Mutating an antibody Fv against a UPF0033 domain protein

The target is a UPF0033 domain-containing protein from Poribacteria bacterium: MRIKQEEEEESRRKTRRSRPARKPKVVKETKPVEEIVDSLDLKGVACPFNYVQAKVRLETMDIGQLLEVTIDDGEPIENVPKSLTNDGHEIVDTKKVGKHYRLTVRKGE

The starting Fv, numbered sequentially along each chain: VH: EVQLVESGGGLVKPGGSLKLSCAASGFILIDYYMSWVRQTPEKRLEWVAMISDGVGSTYYPDSVKGRFTISRDNAKNTLYLQMSSLRSEDTAMYYCARYLVGIGFDYWGQGTLVTVSA VL: DIQMTQSPASQSASLGESVTITCLASQTIYTILAWYQQKPGKSPQLLIYAASKLVDGVPSRFSGSGSGTKFSFKISSLQAEDFVSYYCQQLFQGPLTFGGGTKLEIK

Co-folded model of the target and the binder:
């Protein structure tokens, strides 16, 4: 029994090492309808659960709304932004805050 | 065709140790999150170990933490569960399963029986 | 930890009838819930993910619904092969916990 996500996941994994690192985008306040609707503190939350929690929160949001997500250095900062971008969301800002990172994520599609 | 085949189950006394194996075919083990899930004689299902794709970070519930260790041998495409300090409540059918993040366990082996009895 | 309370533990029904199985989560899991079928002597099989999405090849008589803390699994027009066991599972947060199961028996 196969699931569509399995085929997509396998394809992404086969090309993973050749993909460029994500780059944050800076969004100016020229779109006043965009608002930060929540902040998720995912410090100490291991992959993949940090991503699952951000993903499901984004699914309850309207397109264009912003979510702040705080995650650890290491595996989280390398994987969570990539996974959310692969889902169609946009990482509009990334700030290092102490030993952690604060992402601003725009709900896509 | 994806297949998962567990082995290494058997009868062991409390306090003893046992190592389970899961031979995977039809996919590359390191590309997926993999897990061990057990089913008790009362038919309750309990997740007991997970190893991440790539780097291989490991995760356990409190009920087995410190006693069970999940690992893999990428050259053999084989997953392992090392169990120690076994207790009677560890008696179960142990399944190897492939985890799709946020979705579920899409492929399971046939299971291997572990009986912990005095 | 998130507790999953599945009901009923067992259910009798006749061929052609419909049944509904319920899972209650102790806190919101949004829609991150799976349903499995387990035939006697076999391992579980994933039927439904994300609360309502059918795995390819699963008959359309199976359906799932719900979000938050309450979820339902329905089988319409029961076939003989459906009289087996079913489990829900939350995948929102570790540890990944299962419901207690429902054994469906033919009258």
């Amino acid at each position: 029994m196969r699931i569509k996500q399995e085929e997509e996941e396998e394809s992404r994994r086969k090309t993973r090492r050749s993909r460029p690192a994500r780059k944050p985008k800076v969004v100016k306040e020229t779109k006043p309808v965009e608002e930060i609707v929540d902040s998720l503190d995912l410090k100490g939350v291991a992959c993949p659960f940090n991503y699952v929690q951000a993903k499901v929160r984004l699914e309850t949001m309207d397109i264009g709304q912003l979510l702040e997500v705080t995650i650890d250095d290491g595996e989280p900062i390398e994987n969570v932004p990539k996974s959310l971008t692969n889902d169609g969301h946009e990482i509009v800002d990334t700030k290092k805050v102490g030993k952690h990172y604060r992402l601003t994520v725009r709900k896509g599609e | 065709e994806v297949q998962l085949v567990e082995s290494g189950g058997g009868l062991v006394k409390p306090g003893g140790s046992l190592k389970l194996s899961c031979a995977a075919s039809g996919f590359i083990l390191i590309d997926y999150y993999m897990s061990w899930v057990r089913q008790t004689p009362e038919k309750r299902l309990e997740w007991v170990a997970m190893i991440s794709d790539g780097v291989g970070s490991t995760y356990y519930p409190d009920s087995v933490k410190g006693r069970f260790t999940i690992s893999r041998d990428n050259a053999k495409n084989t997953l392992y569960l090392q169990m120690s300090s076994l207790r009677s409540e560890d008696t179960a059918m142990y399944y190897c399963a492939r985890y799709l993040v946020g979705i579920g366990f899409d492929y399971w082996g046939q299971g291997t029986l572990v009986t912990v009895s005095a | 930890d998130i507790q999953m309370t599945q009901s009923p533990a067992s259910q009798s029904a006749s061929l052609g009838e419909s049944v509904t199985i319920t899972c209650l989560a102790s806190q919101t899991i949004y829609t991150i819930l799976a349903w499995y079928q387990q035939k006697p002597g076999k391992s579980p099989q994933l039927l439904i993910y994300a609360a309502s999405k059918l795995v390819d090849g699963v008959p359309s008589r199976f359906s799932g619904s719900g979000s938050g803390t309450k979820f339902s699994f329905k089988i319409s027009s029961l076939q003989a092969e459906d009289f087996v066991s079913y489990y829900c599972q939350q995948l929102f947060q570790g540890p990944l916990t299962f419901g207690g199961g429902t054994k469906l028996e033919i009258k």

All structures and outcomes here are computed predictions, not measurements.

1. Light-chain Gly94, in CDR-L3, only grazes target Phe49. What does Gly94→Leu do? Result: the modelled interface improves greatly, and this design becomes the parent, the best so far, on which further mutations are made. Leu94 packs against Phe49, as heavy-chain Met50 now does. Heavy-chain Tyr33 settles against target Cys47 and takes over from heavy-chain Tyr59 in hydrogen bonding to its backbone. In this setting, fuller nonpolar cover for Phe49 probably helps.

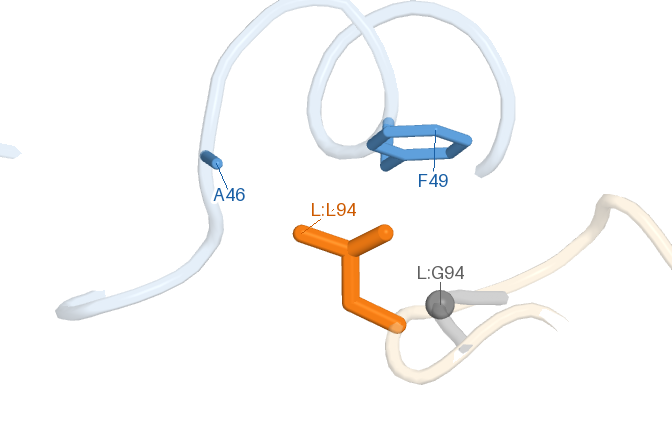
Light-chain Gly94→Leu beside target Ala46 and Phe49, with the old side chain gray, the new one orange and target residues blue. Here and below, any dashes link polar atoms that lie close in one sampled model; a bond that most other predictions lack is treated as absent in the text.

2. Heavy-chain Leu100 in CDR-H3 rests on target Ile3, heavy-chain Gly102 brushes Val52, and light-chain Leu94 meets Phe49. How does heavy-chain Leu100→Trp + Gly102→Ser + light-chain Leu94→Trp fare? Result: the modelled interface deteriorates sharply, and the parent stays. Ser102 packs on Val52, and Trp94 lies against Pro48 and Phe49 while bonding to the Cys47 backbone. But Trp100 leaves Ile3 and scarcely reaches Glu8, and the Tyr33 and Met50 gains of step 1 are undone. The bulky rings may disturb the fit, though no one mutation can be blamed.

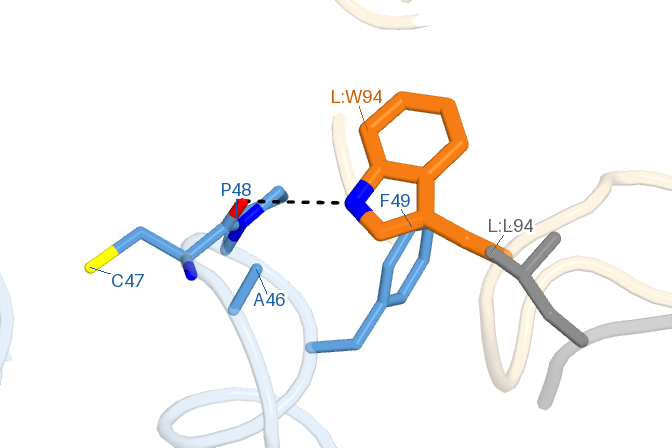
Light-chain Leu94→Trp with target Ala46, Cys47, Pro48 and Phe49.

3. In CDR-H3, Tyr99 lies against target Phe49, Leu100 against Ile3, and Gly102 just reaches Val52. What follows from heavy-chain Tyr99→Gln + Leu100→Met + Gly102→Thr? Result: the modelled interface deteriorates, so all three are dropped. Met100 spreads over target Ile3, Lys4 and Gln5, and Thr102 meets Phe49 and Val52. However, Gln99 hardly touches Phe49, heavy-chain Tyr33 stops packing on Cys47, and light-chain Ile32 loses Val56. Giving up an aromatic partner for Phe49 may outweigh the additions.

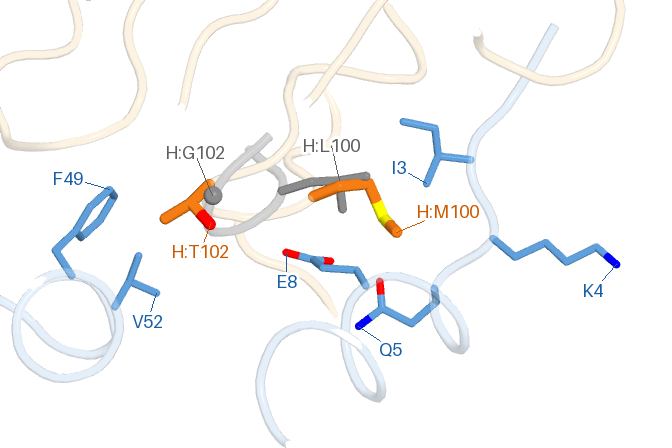
Heavy-chain Leu100→Met + Gly102→Thr with target Ile3, Lys4, Gln5, Glu8, Phe49 and Val52.

4. Heavy-chain Val55, in CDR-H2, has only slight contact with target Glu75, as Gly102 has with Val52. What about heavy-chain Val55→Ser + Gly102→Phe? Result: the modelled interface improves, giving a new parent. The antibody shifts on the target, Ser55 hydrogen bonds to Glu75, and Phe102 lies against helix residues Tyr51, Val52 and Lys55. A hydroxyl suits a carboxylate, and a ring covers surface that glycine cannot, so either or both may contribute.

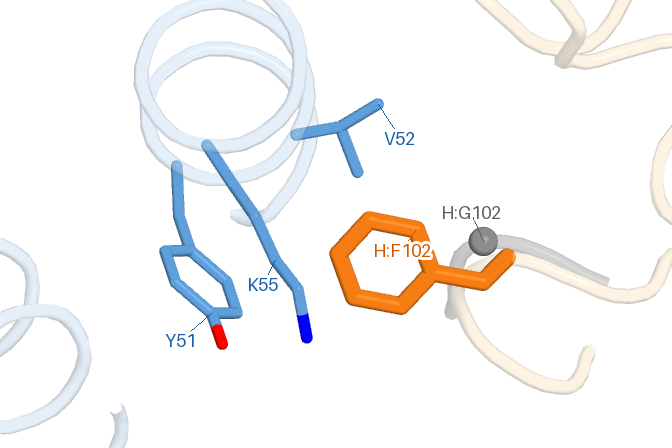
Heavy-chain Gly102→Phe with target Tyr51, Val52 and Lys55.

5. In heavy-chain CDR-H1, Tyr32 has no lasting target contact, while Tyr33 packs on Cys47 and Pro48 and bonds to the Cys47 backbone. Light-chain Phe92 covers target Gln53 and Val56, its backbone bonding to Gln53. Where does heavy-chain Tyr32→Val + Tyr33→Phe + light-chain Phe92→Thr lead? Result: the modelled interface deteriorates greatly, and the parent stands. Val32 makes no steady contact, Phe33 holds only Pro48, and Thr92 keeps the backbone bond without the packing. Loosening the hold on loop and helix together is a plausible cause.

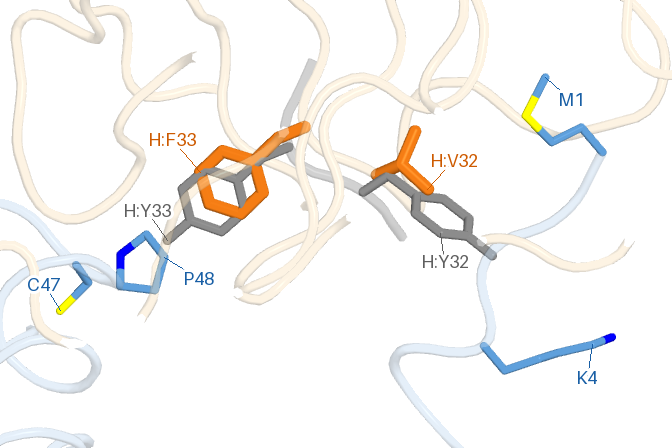
Heavy-chain Tyr33→Phe + Tyr32→Val with target Met1, Lys4, Cys47 and Pro48.

6. Heavy-chain Tyr33 holds target Cys47 and Pro48, heavy-chain Val101 also meets Pro48, and light-chain Ile32 in CDR-L1 sits on Val52 and Val56. What happens with heavy-chain Tyr33→Lys + Val101→Ile + light-chain Ile32→Arg? Result: the modelled interface deteriorates severely, and the variant is discarded. No reliable placement on the target emerges, so new contacts cannot be read. Positive charges may be poorly accommodated against these largely nonpolar surfaces.

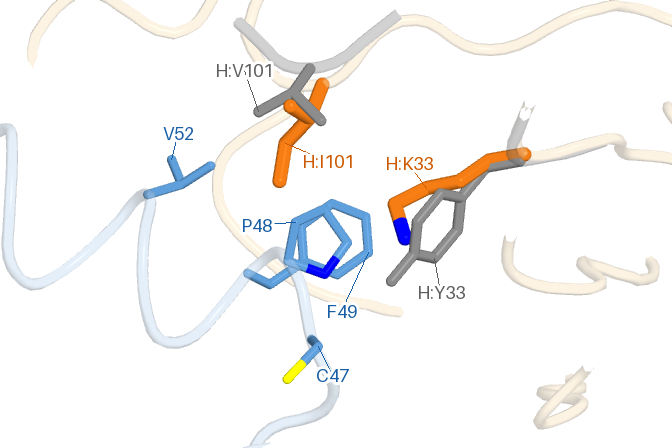
Heavy-chain Val101→Ile + Tyr33→Lys, overlaid on the parent's pose, with target Cys47, Pro48, Phe49 and Val52.

7. Heavy-chain Arg98 has no steady partner on the target in this parent, and Tyr99 packs on Pro48 and Phe49. Does heavy-chain Arg98→Lys + Tyr99→Trp make a difference? Result: the modelled interface is about the same, and the parent is kept. Lys98 is likewise unengaged, Trp99 covers the same residues, and light-chain Asp56 gains a backbone-to-backbone hydrogen bond with target Arg2. Preserving both charge and aromatic character probably explains the tolerance.

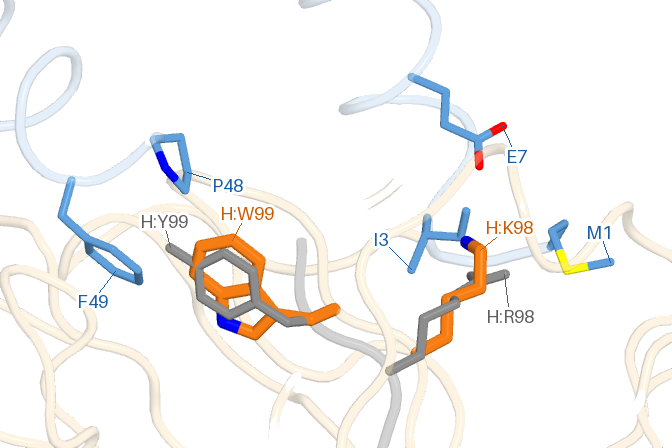
Heavy-chain Tyr99→Trp + Arg98→Lys with target Met1, Ile3, Glu7, Pro48 and Phe49.

8. Light-chain Ile32 packs on target Val52 and Val56. In CDR-L3, Leu91 skims Phe49 and Val52, and Gln93 skims Phe49 and Gln53. What comes of light-chain Ile32→Gln + Leu91→Val + Gln93→Asn? Result: the modelled interface improves, and all three pass into the new parent. Gln32 still packs on both valines, while Val91 and Asn93 retain the faint contacts, with Asn93 also brushing target Val45. These small differences do not explain the gain.

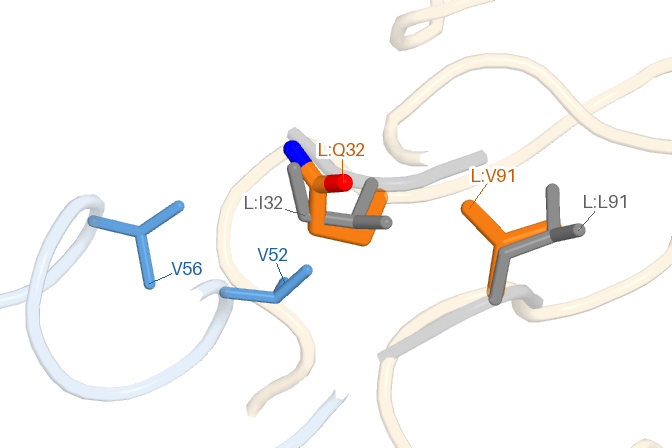
Light-chain Ile32→Gln + Leu91→Val with target Val52 and Val56.

9. Heavy-chain Phe102 covers target Tyr51, Val52 and Lys55, and light-chain Tyr30 in CDR-L1 spans Val56, Arg57 and Thr60. How does heavy-chain Phe102→Ser + light-chain Tyr30→Val compare? Result: the modelled interface deteriorates, leaving the parent in place. Ser102 only grazes Val52 and Lys55, and Val30 holds just Val56. Both substitutions uncover part of the helix, which likely accounts for the loss, though their shares are unknown.

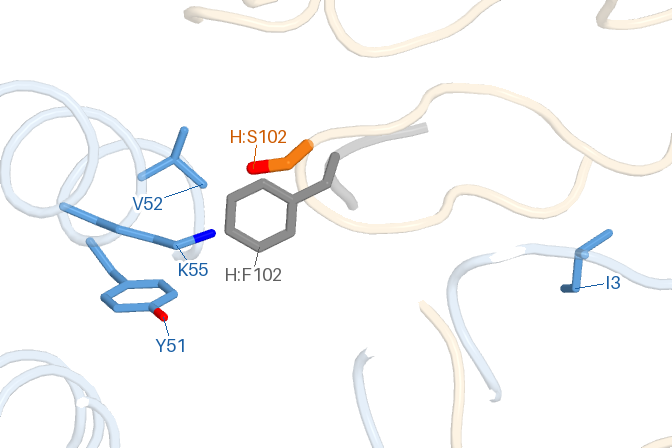
Heavy-chain Phe102→Ser with target Ile3, Tyr51, Val52 and Lys55.

10. With its ring on target Tyr51, Val52 and Lys55, how does heavy-chain position 102 respond to Phe102→Trp alone? Result: the modelled interface deteriorates, and Phe102 is retained. The binding pose moves, and Trp102 keeps Val52 and Lys55 but loses Tyr51. This single mutation suggests that the site selects for shape, with the larger indole fitting less well than a phenyl ring.

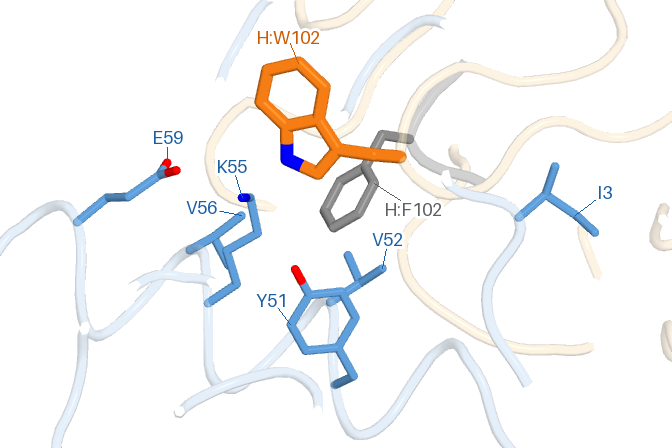
Heavy-chain Phe102→Trp with target Ile3, Tyr51, Val52, Lys55, Val56 and Glu59.

11. Light-chain Leu94 still packs on target Phe49. What does the reversal Leu94→Gly do in the present parent? Result: the modelled interface is essentially unchanged, and Leu94 stays. The antibody shifts, Gly94 hardly reaches Phe49, and heavy-chain Met50 loses it. Meanwhile, heavy-chain Tyr59 bonds to the Cys47 backbone and light-chain Asn93 to target Gln53. These bonds may compensate, so the value of leucine seems to depend on the surrounding mutations.

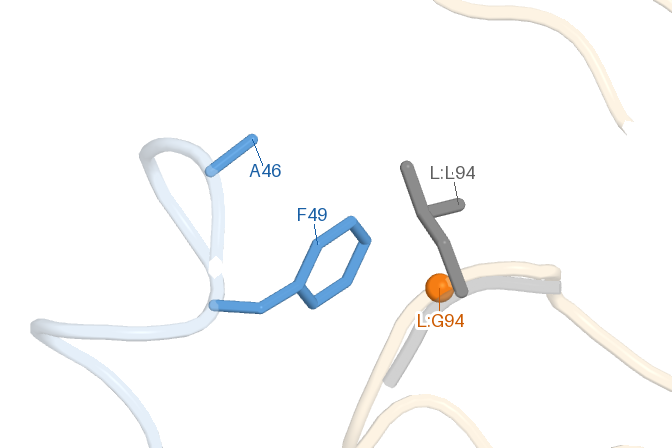
Light-chain Leu94→Gly with target Ala46 and Phe49.

12. Heavy-chain Tyr32 now rests on target Lys4, while Asp53 in CDR-H2 has no consistent contact. What is the effect of heavy-chain Tyr32→Ala + Asp53→Pro? Result: the modelled interface holds about level, and neither mutation is adopted. Neither new residue engages the target steadily, which suggests that the Lys4 contact contributes little.

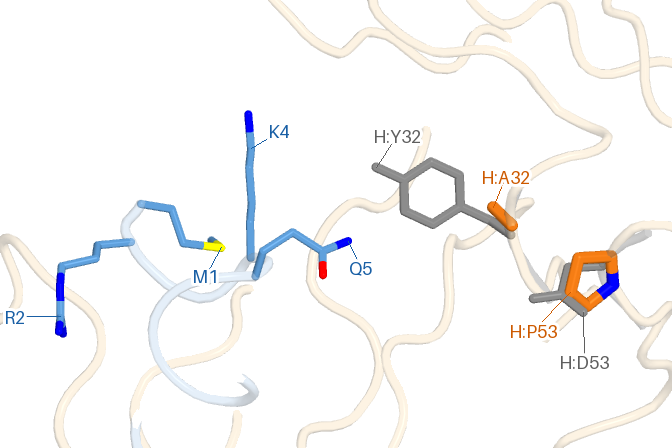
Heavy-chain Tyr32→Ala + Asp53→Pro with target Met1, Arg2, Lys4 and Gln5.

13. Heavy-chain Tyr59 packs on target Ala46, heavy-chain Ile103 on Gln5, and light-chain Tyr30 on Val56, Arg57 and Thr60. What does heavy-chain Tyr59→Asn + Ile103→Tyr + light-chain Tyr30→Trp bring? Result: there is no clear change in the modelled interface, so the parent remains. Asn59 barely reaches Ala46, Tyr103 moves to target Ile3 and Glu7, and Trp30 covers what tyrosine did. Position 30 appears to accept either large ring, although gains and losses could be cancelling.

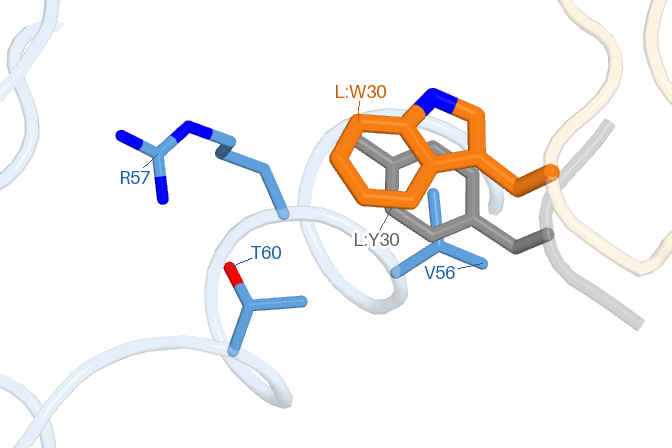
Light-chain Tyr30→Trp with target Val56, Arg57 and Thr60.

14. In CDR-H3, Arg98 remains unengaged, while Leu100 and Ile103 both lean on target Gln5. How does heavy-chain Arg98→Asn + Leu100→Asn + Ile103→Phe turn out? Result: the modelled interface deteriorates, and the set is not carried forward. Asn98 finds no steady partner, Asn100 hydrogen bonds to target Glu7, and Phe103 meets Ile3 and Glu6. The pose changes, and heavy-chain Phe102 loses Val52. New contacts near the target's N-terminus apparently fail to offset a poorer fit on the helix.

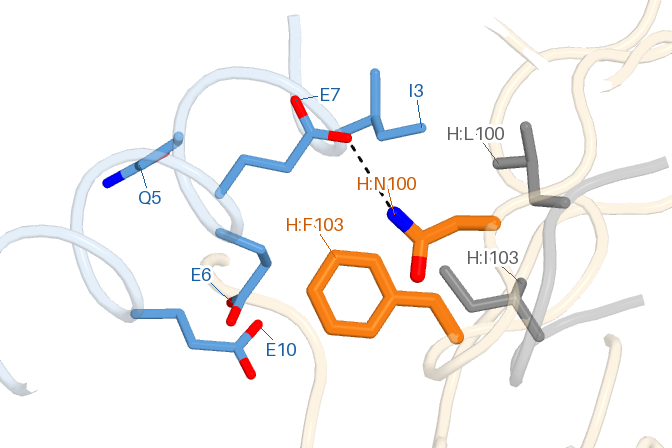
Heavy-chain Ile103→Phe + Leu100→Asn with target Ile3, Gln5, Glu6, Glu7 and Glu10.

15. Heavy-chain Tyr32 touches target Lys4, and Tyr33 packs on Cys47 and Pro48. What of heavy-chain Tyr32→Lys + Tyr33→Leu? Result: the modelled interface stays much as it was, and the parent is kept. Lys32 has no stable contact, and Leu33 retains only Pro48. Nonpolar packing on the proline may suffice here, which cautions against blaming step 5 on the loss of Tyr33 alone.

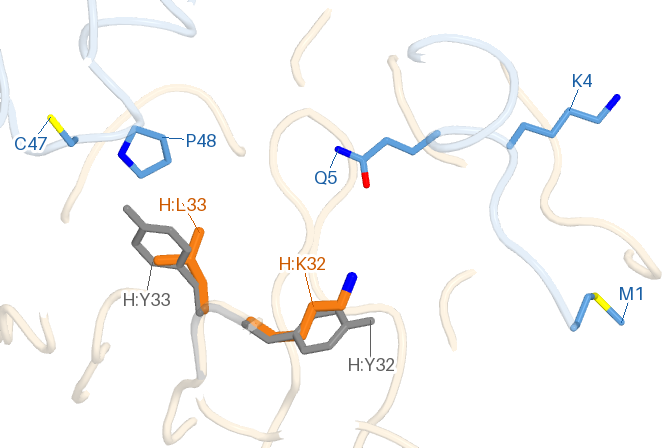
Heavy-chain Tyr33→Leu + Tyr32→Lys with target Met1, Lys4, Gln5, Cys47 and Pro48.

16. Light-chain Tyr49, a framework residue, has no steady contact with the target in this parent. What does Tyr49→Arg do? Result: the modelled interface neither improves nor deteriorates appreciably, and Tyr49 remains. Arg49 forms a salt bridge with target Glu7. Such a pair may bring little net benefit if it is exposed, since water already solvates both charges well.

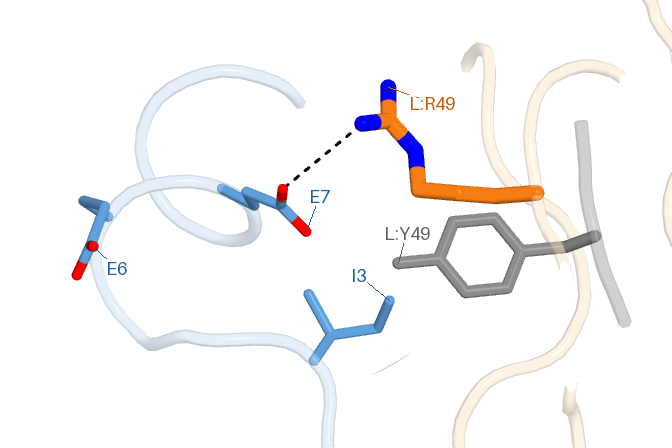
Light-chain Tyr49→Arg with target Ile3, Glu6 and Glu7.

The best design overall comes from step 8 and carries heavy-chain Val55→Ser + Gly102→Phe and light-chain Ile32→Gln + Leu91→Val + Gln93→Asn + Gly94→Leu. Its interface is confidently predicted and greatly improved over the start.

Its sequence is: VH: EVQLVESGGGLVKPGGSLKLSCAASGFILIDYYMSWVRQTPEKRLEWVAMISDGSGSTYYPDSVKGRFTISRDNAKNTLYLQMSSLRSEDTAMYYCARYLVFIGFDYWGQGTLVTVSA VL: DIQMTQSPASQSASLGESVTITCLASQTIYTQLAWYQQKPGKSPQLLIYAASKLVDGVPSRFSGSGSGTKFSFKISSLQAEDFVSYYCQQVFNLPLTFGGGTKLEIK

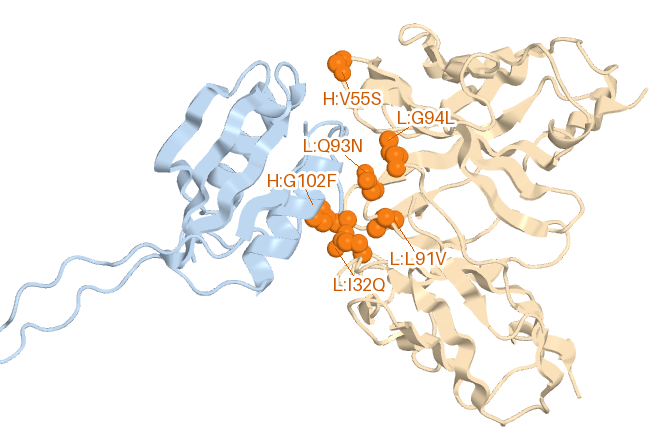
The whole final complex, with the target pale blue, the antibody pale orange and side chains that differ from the start as orange spheres.

What does this target want? The predictions favor nonpolar cover for Phe49 and the loop before it. Heavy-chain Met50 and Tyr99 and light-chain Leu94 and Leu96 surround Phe49, though Leu94 matters less in the final setting than at first. Heavy-chain Tyr33 and Val101 cover Pro48, and leucine appears tolerated at 33.

Along the target helix, the predictions favor well-fitted rings: phenylalanine at heavy-chain 102 for Tyr51, Val52 and Lys55, tyrosine or tryptophan at light-chain 30 for Val56, Arg57 and Thr60, and phenylalanine at light-chain 92 for Gln53. Uncharged light-chain Gln32 sits against Val52 and Val56, and heavy-chain Ser55 and Ser57 offer hydroxyls to target Glu75. Much of this evidence comes from combined mutations.

The predictions argue against tryptophan at heavy-chain 102, against combinations that strip rings from Phe49 or the helix, and against placing positive charges at heavy-chain 33 and light-chain 32 together. New contacts with the target's N-terminal stretch, even a salt bridge, show no predicted benefit and are not worth trading for packing on Phe49 and the helix.